The binder covered an acid-rich surface on an acyl carrier protein from Streptosporangiales, made up of the N-terminal helix, the loops on either side and the edge of another helix.

Target sequence: MTISLNDMVEIWREVLMVDDVGPRSDFFDLGGHSLTATRIVQRVEQACGVRLPVSAVHDHPTPEALTALLGTPRFTGR

Starting antibody Fv: VH: QVQLVESGGGVVQPGRSLRLSCAASGFTVSEYDMHWVRQAPGKGLEWVALIIRLFGKTYYADSVKGRFTISRDNSKNTVYLQVNTLRAEDTALYYCARGGDPDSYNADTTLAYWGQGTLVTVSS VL: QSVLTQPPSVSAAPGQMVTISCSGSSSNIGLKGVSWYQHLPGTAPKLLIYDNNKRPSGIPDRFSGSKSGTSVTLGITGLQTGDEADYYCGTRERGTRSLVFGGGTKLTVL

A model of the two together, with the target as the first chain:
Amino acid sequence: MTISLNDMVEIWREVLMVDDVGPRSDFFDLGGHSLTATRIVQRVEQACGVRLPVSAVHDHPTPEALTALLGTPRFTGR
Amino acid sequence: QVQLVESGGGVVQPGRSLRLSCAASGFTVSEYDMHWVRQAPGKGLEWVALIIRLFGKTYYADSVKGRFTISRDNSKNTVYLQVNTLRAEDTALYYCARGGDPDSYNADTTLAYWGQGTLVTVSS
Amino acid sequence: QSVLTQPPSVSAAPGQMVTISCSGSSSNIGLKGVSWYQHLPGTAPKLLIYDNNKRPSGIPDRFSGSKSGTSVTLGITGLQTGDEADYYCGTRERGTRSLVFGGGTKLTVL
């Protein structure tokens, strides 16, 4: 339904295959690339029904930043 | 008010099975990580199993892997622990516990609410 | 699996102060936030401290937590006979969603 910060961290851990992910862990520092960004946006859609462009991961490259993007009015149905 | 009520414990012979239930009220079980923790007589707390809110993925302590299954039924707001192939060392008081606030980074290190437990005794 | 080490018991008189230690490693206490639980006889365990030093609503400020490196400490001041209980530290370890608990510390109030 709604993705929490902890859910986003879990998605990142799974997709990037990195155990130590925090709210401000940088996607690129963790070894992220276009395939893993695609998998992140797929998991986000699967969890909450929101389709993000792959560029959203590049533009908001931390779990905290990407989760905050999903909380904006254009994604909450408001 | 958050409340967790465990049931389904009892006295059973080794090799038998039980299904433990954790009925929740005051919150929706699918919105939180949910845990089982046990305490054997005269021993400390031992974490047993987890079902996380995201996709209902499950995790188990090595001591119970392959024998125990955690699940949830969202229509009944209830978490289950299927305990199979019971051994004497599985004798314990089994607690249900709710994880921390999912909007907190530290949600995965905290058991915020606990039930009173249900006793499982494995005896010949 | 990693081990969190606590003293098996501590004791003090009413009104006094005690501390309970919990020692771990860089892969658990050194990496993650620690919670403390009170287990009074015949009741459910109760969260006292989370994230090393934060108190949930309803926990009096005579309960405190601190962390130094791979160790944490629960402090209890103004001891009351009702504080007689088992106390556990707990956290998550690196690379798993498993939780780990210390062995527990029995507090006796004499």

All structures were computed, and every effect on binding was inferred from those models rather than measured. Numbering runs sequentially along each chain; antibody residues carry VH or VL, and residues without a chain label are the target's.

In the starting model, CDR-H2 lay across D7, E10 and I11 and reached Q46 and A47. CDR-H3 touched S4, N6, G22 and P23, while VL approached R13 and D20. This design was the first baseline, and each round mutated the best design so far.

Round 1 combined VH P102W, VH D108R and VL R97L, and predicted affinity decreased sharply. The backbone of VH P102 had hydrogen-bonded to S4 and N6, VH D108 had grazed N6, and VL R97 had formed a salt bridge with E10. The variant could not be placed reliably, but replacing rigid proline with bulky tryptophan may have distorted the loop, and leucine could not pair with an acid.

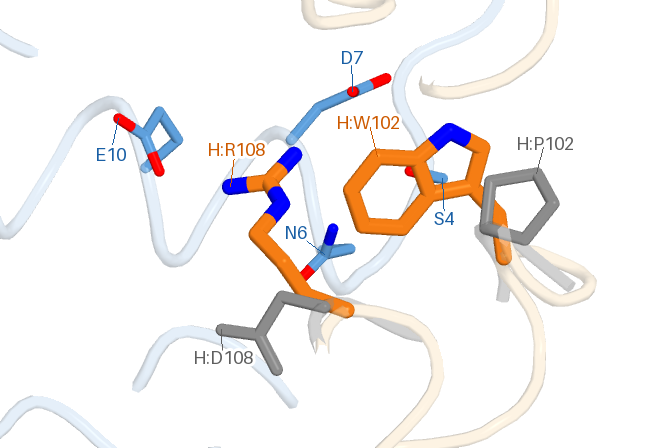
VH P102W and D108R overlaid on the baseline pose near S4, N6, D7 and E10, with old side chains gray, new ones orange and target residues blue. These views use one predicted model apiece and draw its polar contacts as dashes; some don't hold up in repeat predictions, and the text doesn't count them.

With VH R53Q, P102T and Y105F in round 2, the modelled interaction got weaker. VH R53 had paired with D7 and hydrogen-bonded to the T2 backbone, while VH Y105 had rested on G22 and P23. No dependable pose emerged; losing the arginine's charge or the proline's constraint were plausible causes.

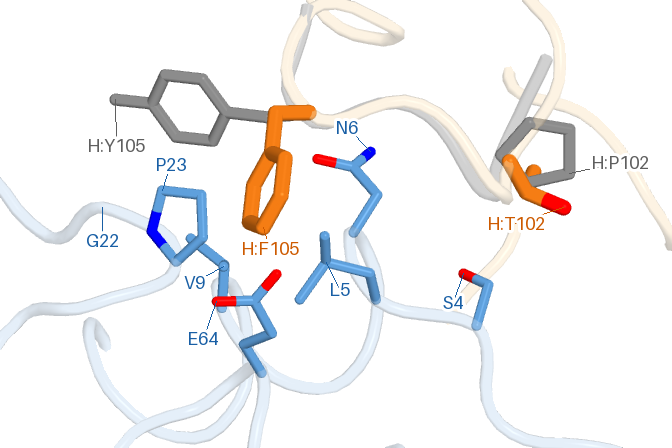
VH Y105F and P102T overlaid on the baseline pose near S4, N6, G22 and P23.

Round 3, VH L54V with VL G95F, was predicted to be very damaging. VH L54 had lain against D7, E10 and I11, whereas VL G95 had only brushed D19. The new binding mode was uncertain, but valine may have been too short, or phenylalanine may have disturbed a turn that relied on glycine.

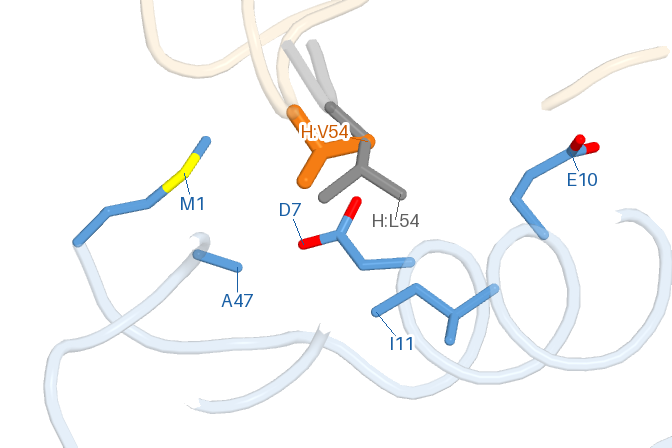
VH L54V with M1, D7, E10, I11 and A47.

VH D103N and T109R came in round 4, and predicted affinity increased substantially. VH N103 skimmed S4 and L5 as the aspartate had. VH position 109, previously without steady contact, now put a positive charge near R13, while VL R92 gained a salt bridge to D19. Making CDR-H3 more positive may have suited this acidic surface despite the local repulsion. Both mutations entered the baseline.

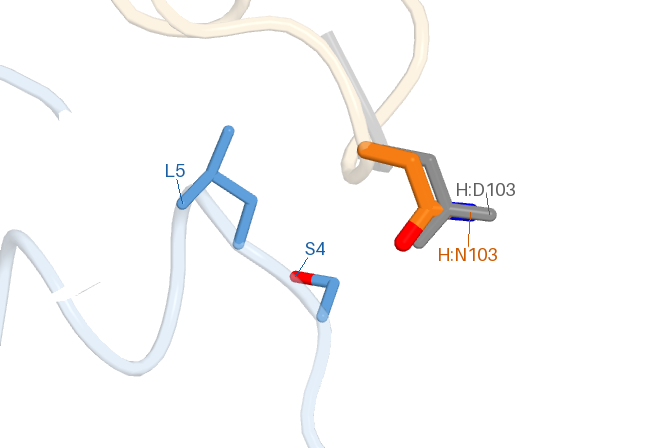
VH D103N beside S4 and L5.

The modelled interface improved in round 5, with VH D33S, VH S104Y and VL R94D. VH position 33 lost its faint contact with N6, VH position 104 kept its own, and VL D94 placed an acid near D19, which it had grazed as arginine. The benefit probably arose indirectly: VH Y105 gained contact with L5 and a backbone hydrogen bond to N6, and VH D108 settled against N6. Although VH L54 left D7 and VH D108 lost a salt bridge to R13, all three mutations were carried forward.

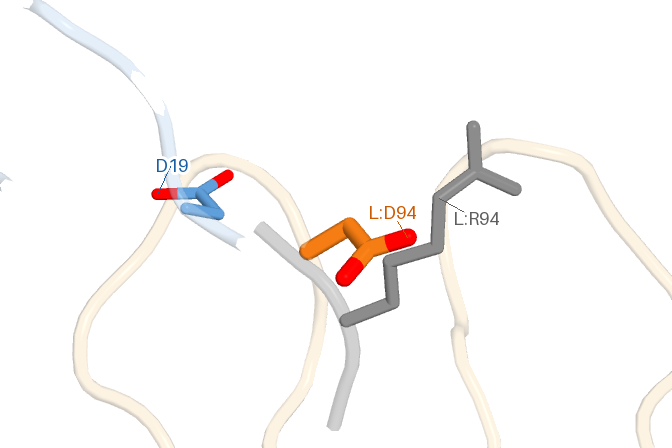
VL R94D next to D19.

Round 6 brought VH F55Y, VH A107G and VL R92M, which were expected to reduce affinity considerably. VH Y55 kept the phenylalanine's contacts with Q46 and A47 and added a hydrogen bond to the R43 backbone. However, glycine gave up most of the alanine's packing on N6, methionine lost the D19 salt bridge, and VH Y105 lost its hold on L5 and N6. Those losses apparently outweighed the new bond and some closer CDR-H3 contact with S4.

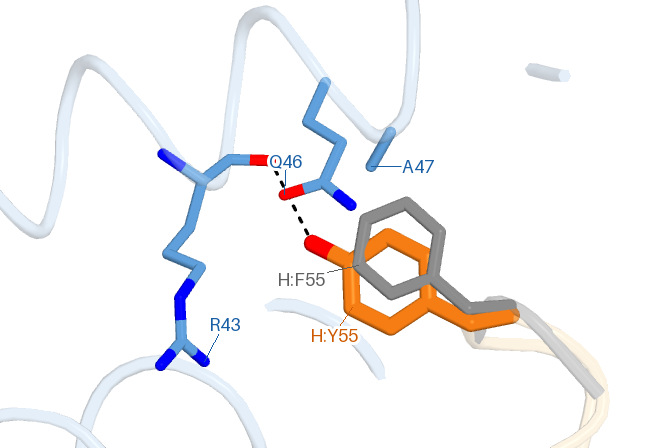
VH F55Y with R43, Q46 and A47.

The modelled interaction got much weaker in round 7, with VH I52T, VH L54S and VL T96I. VH I52 and L54 had covered E10, with the leucine also reaching I11; VL T96 had scarcely met D19. The pose was unresolved, though smaller polar residues would presumably cover that stretch of helix poorly.

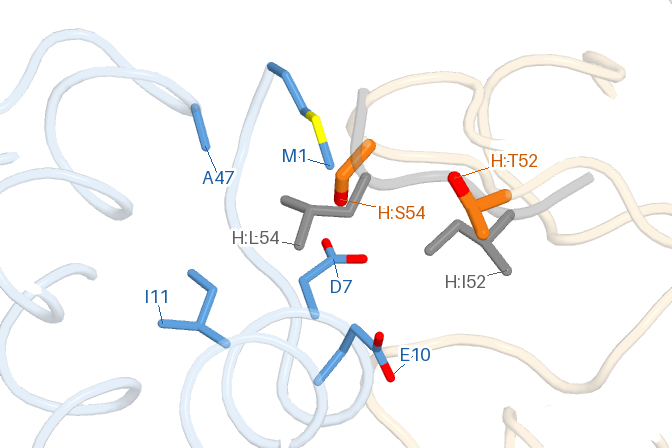
VH L54S and I52T overlaid on the baseline pose near D7, E10 and I11.

VL R97K and L99I, in round 8, were predicted to be tolerated, with essentially no change. Lysine preserved the E10 salt bridge, and VL position 99 stayed off the target, as fits conservative substitutions. Elsewhere, VL K32 stopped packing against D20 and VH K57 came near the like-charged R43. The baseline stayed as it was.

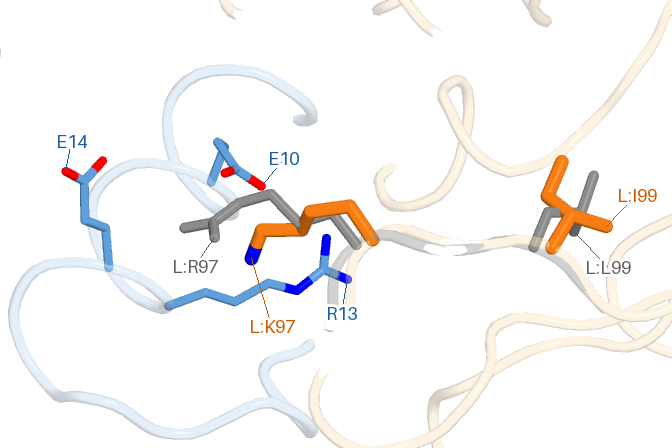
VL R97K and L99I with E10, R13 and E14.

Round 9 tested VH R53Y, N103H and D108E, and the modelled interface deteriorated badly. VH R53 had engaged M1, T2 and D7, VH N103 had skimmed S4 and L5, and VH D108 had hydrogen-bonded to N6 close to E10. No trustworthy pose resulted. Tyrosine could not replace the D7 salt bridge, and the longer glutamate may have fitted poorly against N6.

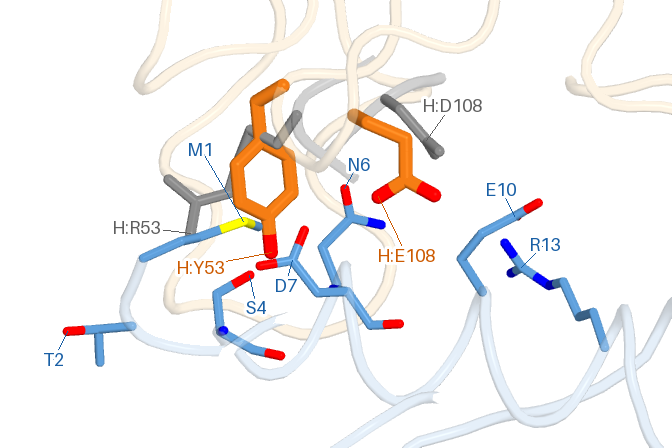
VH R53Y and D108E overlaid on the baseline pose near T2, N6, D7 and E10.

For VH I52F, VL K32Y and VL R92A in round 10, predicted affinity decreased steeply. The original residues had contacted E10, D20 and D19, respectively. With the pose uncertain, one reasonable inference was that removing two positive charges beside the acidic loop was costly; phenylalanine may also have crowded E10.

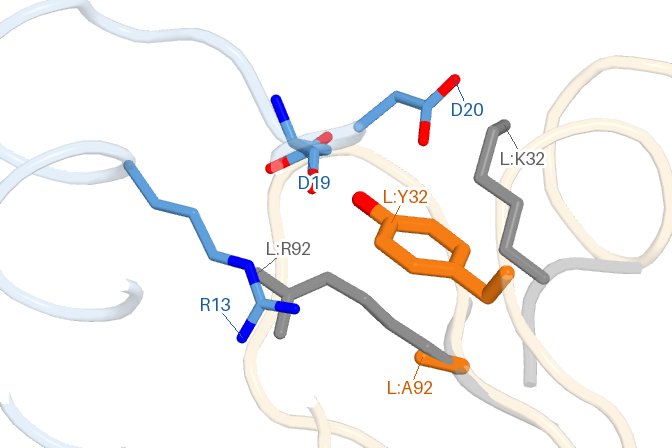
VL R92A and K32Y overlaid on the baseline pose near R13, D19 and D20.

Round 11 introduced VH I52V, VH F55L and VL T96R, a combination expected to reduce affinity greatly. VH L55 still packed against Q46 and A47, but valine no longer held E10, and VL position 96 lost its marginal touch on D19. VH L54 also came away from E10 and I11, and VH R53 lost its bond to T2, suggesting that CDR-H2 had loosened as a whole.

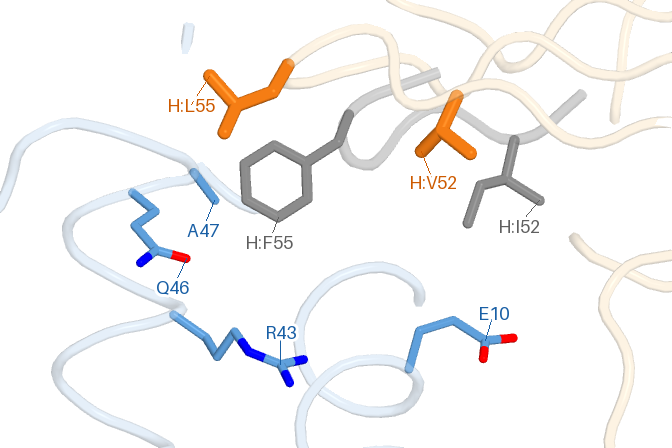
VH F55L and I52V with E10, R43, Q46 and A47.

VH I52R, N103D and Y104N in round 12 were predicted to be highly damaging. VH R52 kept the contact with E10 and added a salt bridge, as did VL R92 to the same acid, while VH positions 103 and 104 remained peripheral. Yet VH L54 shifted from E10 to D7, and VH D108 lost its packing on N6. The added ion pairs apparently could not offset the altered packing or the acid restored at VH position 103.

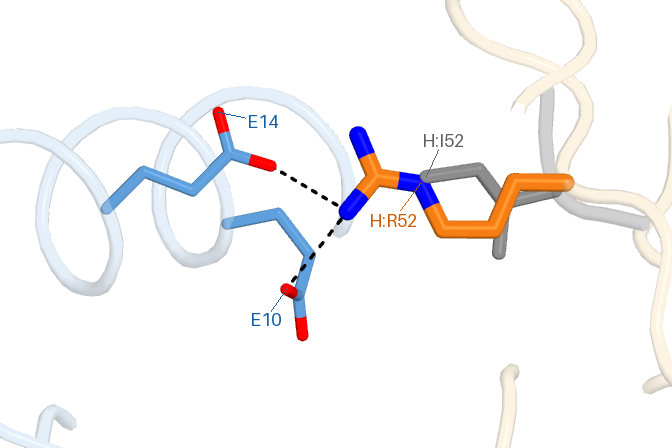
VH I52R with E10 and E14.

In round 13, VH G56S, VL E93D and VL R97K were expected to enhance affinity. The first two positions had no steady contact before or after, and VL K97 this time lost the E10 salt bridge. The gains lay around the acidic loop: VH R109 and VL K32 paired with D19, and VL L31 packed against D20. VL R92 also moved away from R13, though VL G95 lost a backbone bond to D19. A subtle repositioning seemed likely, and this variant became the baseline.

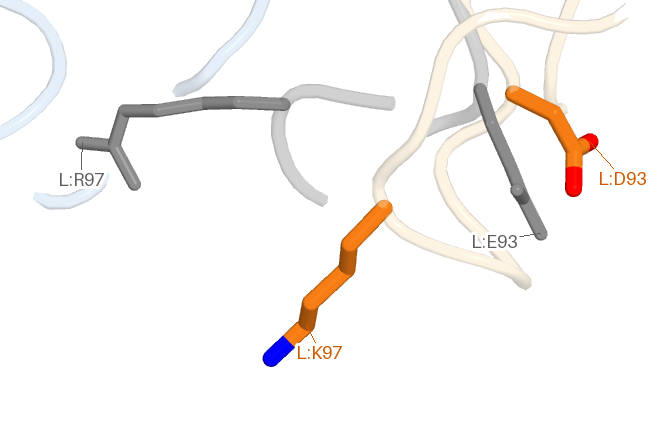
VL R97K and E93D, with the old binder overlaid on the new pose and no target residue close enough to draw.

Round 14 changed CDR-H3 with VH N103G, Y104F and Y105T, and the modelled interaction got far weaker. The first two residues had made only glancing contacts, but VH Y105 had spanned L5, G22 and P23 and bonded to N6 through its backbone. No convincing pose was found; threonine probably could not cover the same surface, and glycine may have loosened the loop.

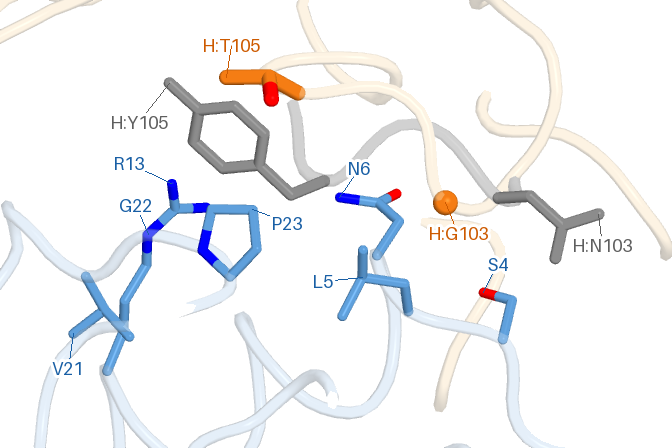
VH Y105T and N103G overlaid on the baseline pose near L5, N6, G22 and P23.

Predicted affinity decreased heavily with VH R53T, F55Y and P102W in round 15. These positions had held T2 and D7, Q46 and A47, and S4 and N6, respectively. The variant's placement was unclear, but threonine could not supply the D7 salt bridge, and tryptophan may have disrupted the backbone bonds.

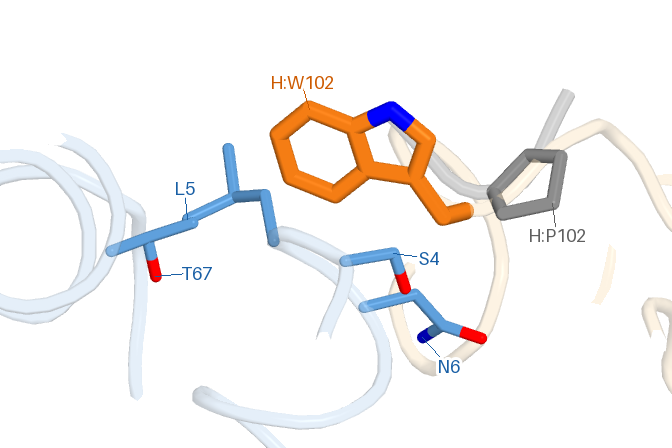
VH P102W overlaid on the baseline pose near S4, L5, N6 and T67.

Round 16 paired VH R53Y with VH P102Q, and the modelled interface deteriorated severely. Both residues had gripped the target's N-terminal region, and no reliable pose remained. Every replacement tried at either position accompanied a predicted loss, consistent with a need for the charge and the rigid backbone, although neither was changed alone.

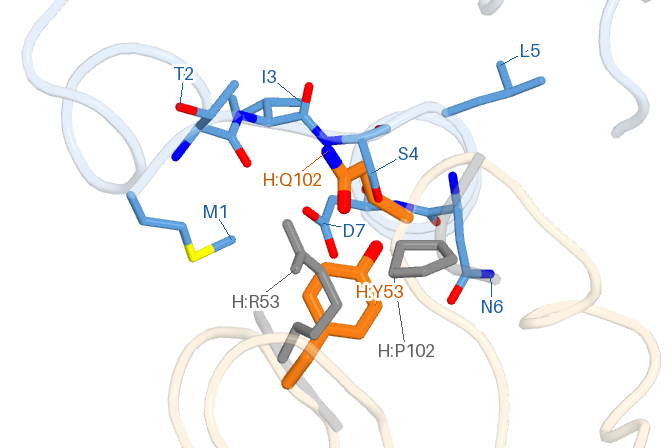
VH P102Q and R53Y overlaid on the baseline pose near T2, S4, N6 and D7.

The best design was that of round 13, with a confidently modelled interface and much higher predicted affinity than the start. It carried VH D33S, G56S, D103N, S104Y and T109R, plus VL E93D, R94D and R97K.

Final design: VH: QVQLVESGGGVVQPGRSLRLSCAASGFTVSEYSMHWVRQAPGKGLEWVALIIRLFSKTYYADSVKGRFTISRDNSKNTVYLQVNTLRAEDTALYYCARGGDPNYYNADRTLAYWGQGTLVTVSS VL: QSVLTQPPSVSAAPGQMVTISCSGSSSNIGLKGVSWYQHLPGTAPKLLIYDNNKRPSGIPDRFSGSKSGTSVTLGITGLQTGDEADYYCGTRDDGTKSLVFGGGTKLTVL

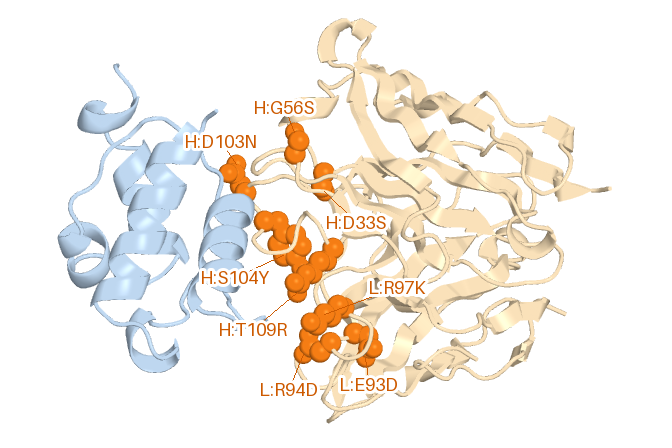
The final complex, with the target pale blue, the binder pale orange and side chains that differ from the start as orange spheres.

The predictions favored a binder that gripped the N-terminal helix with both CDR-H2 and CDR-H3. That meant arginine at VH 53 for D7 and T2, isoleucine and leucine at VH 52 and 54 over E10 and I11, and a hydrophobic side chain at VH 55 against Q46 and A47. VH Y59 hydrogen-bonded to E10, and VH K57 paired with E14. In CDR-H3, the models favored proline at VH 102 for backbone bonds to S4 and N6, tyrosine at VH 105 across L5, G22 and P23, and the compact VH A107 and D108 against N6. The acidic D19 and D20 loop was best met by positive residues at VL 32, VL 92 and VH 109, whereas the VL 97 salt bridge to E10 appeared dispensable.

Since mutations always came in groups, these preferences remained inferences. The predictions argued against replacing VH R53 or P102, resizing VH I52 or L54, stripping positive charge from beside D19 and D20, or trading established packing for an extra polar bond.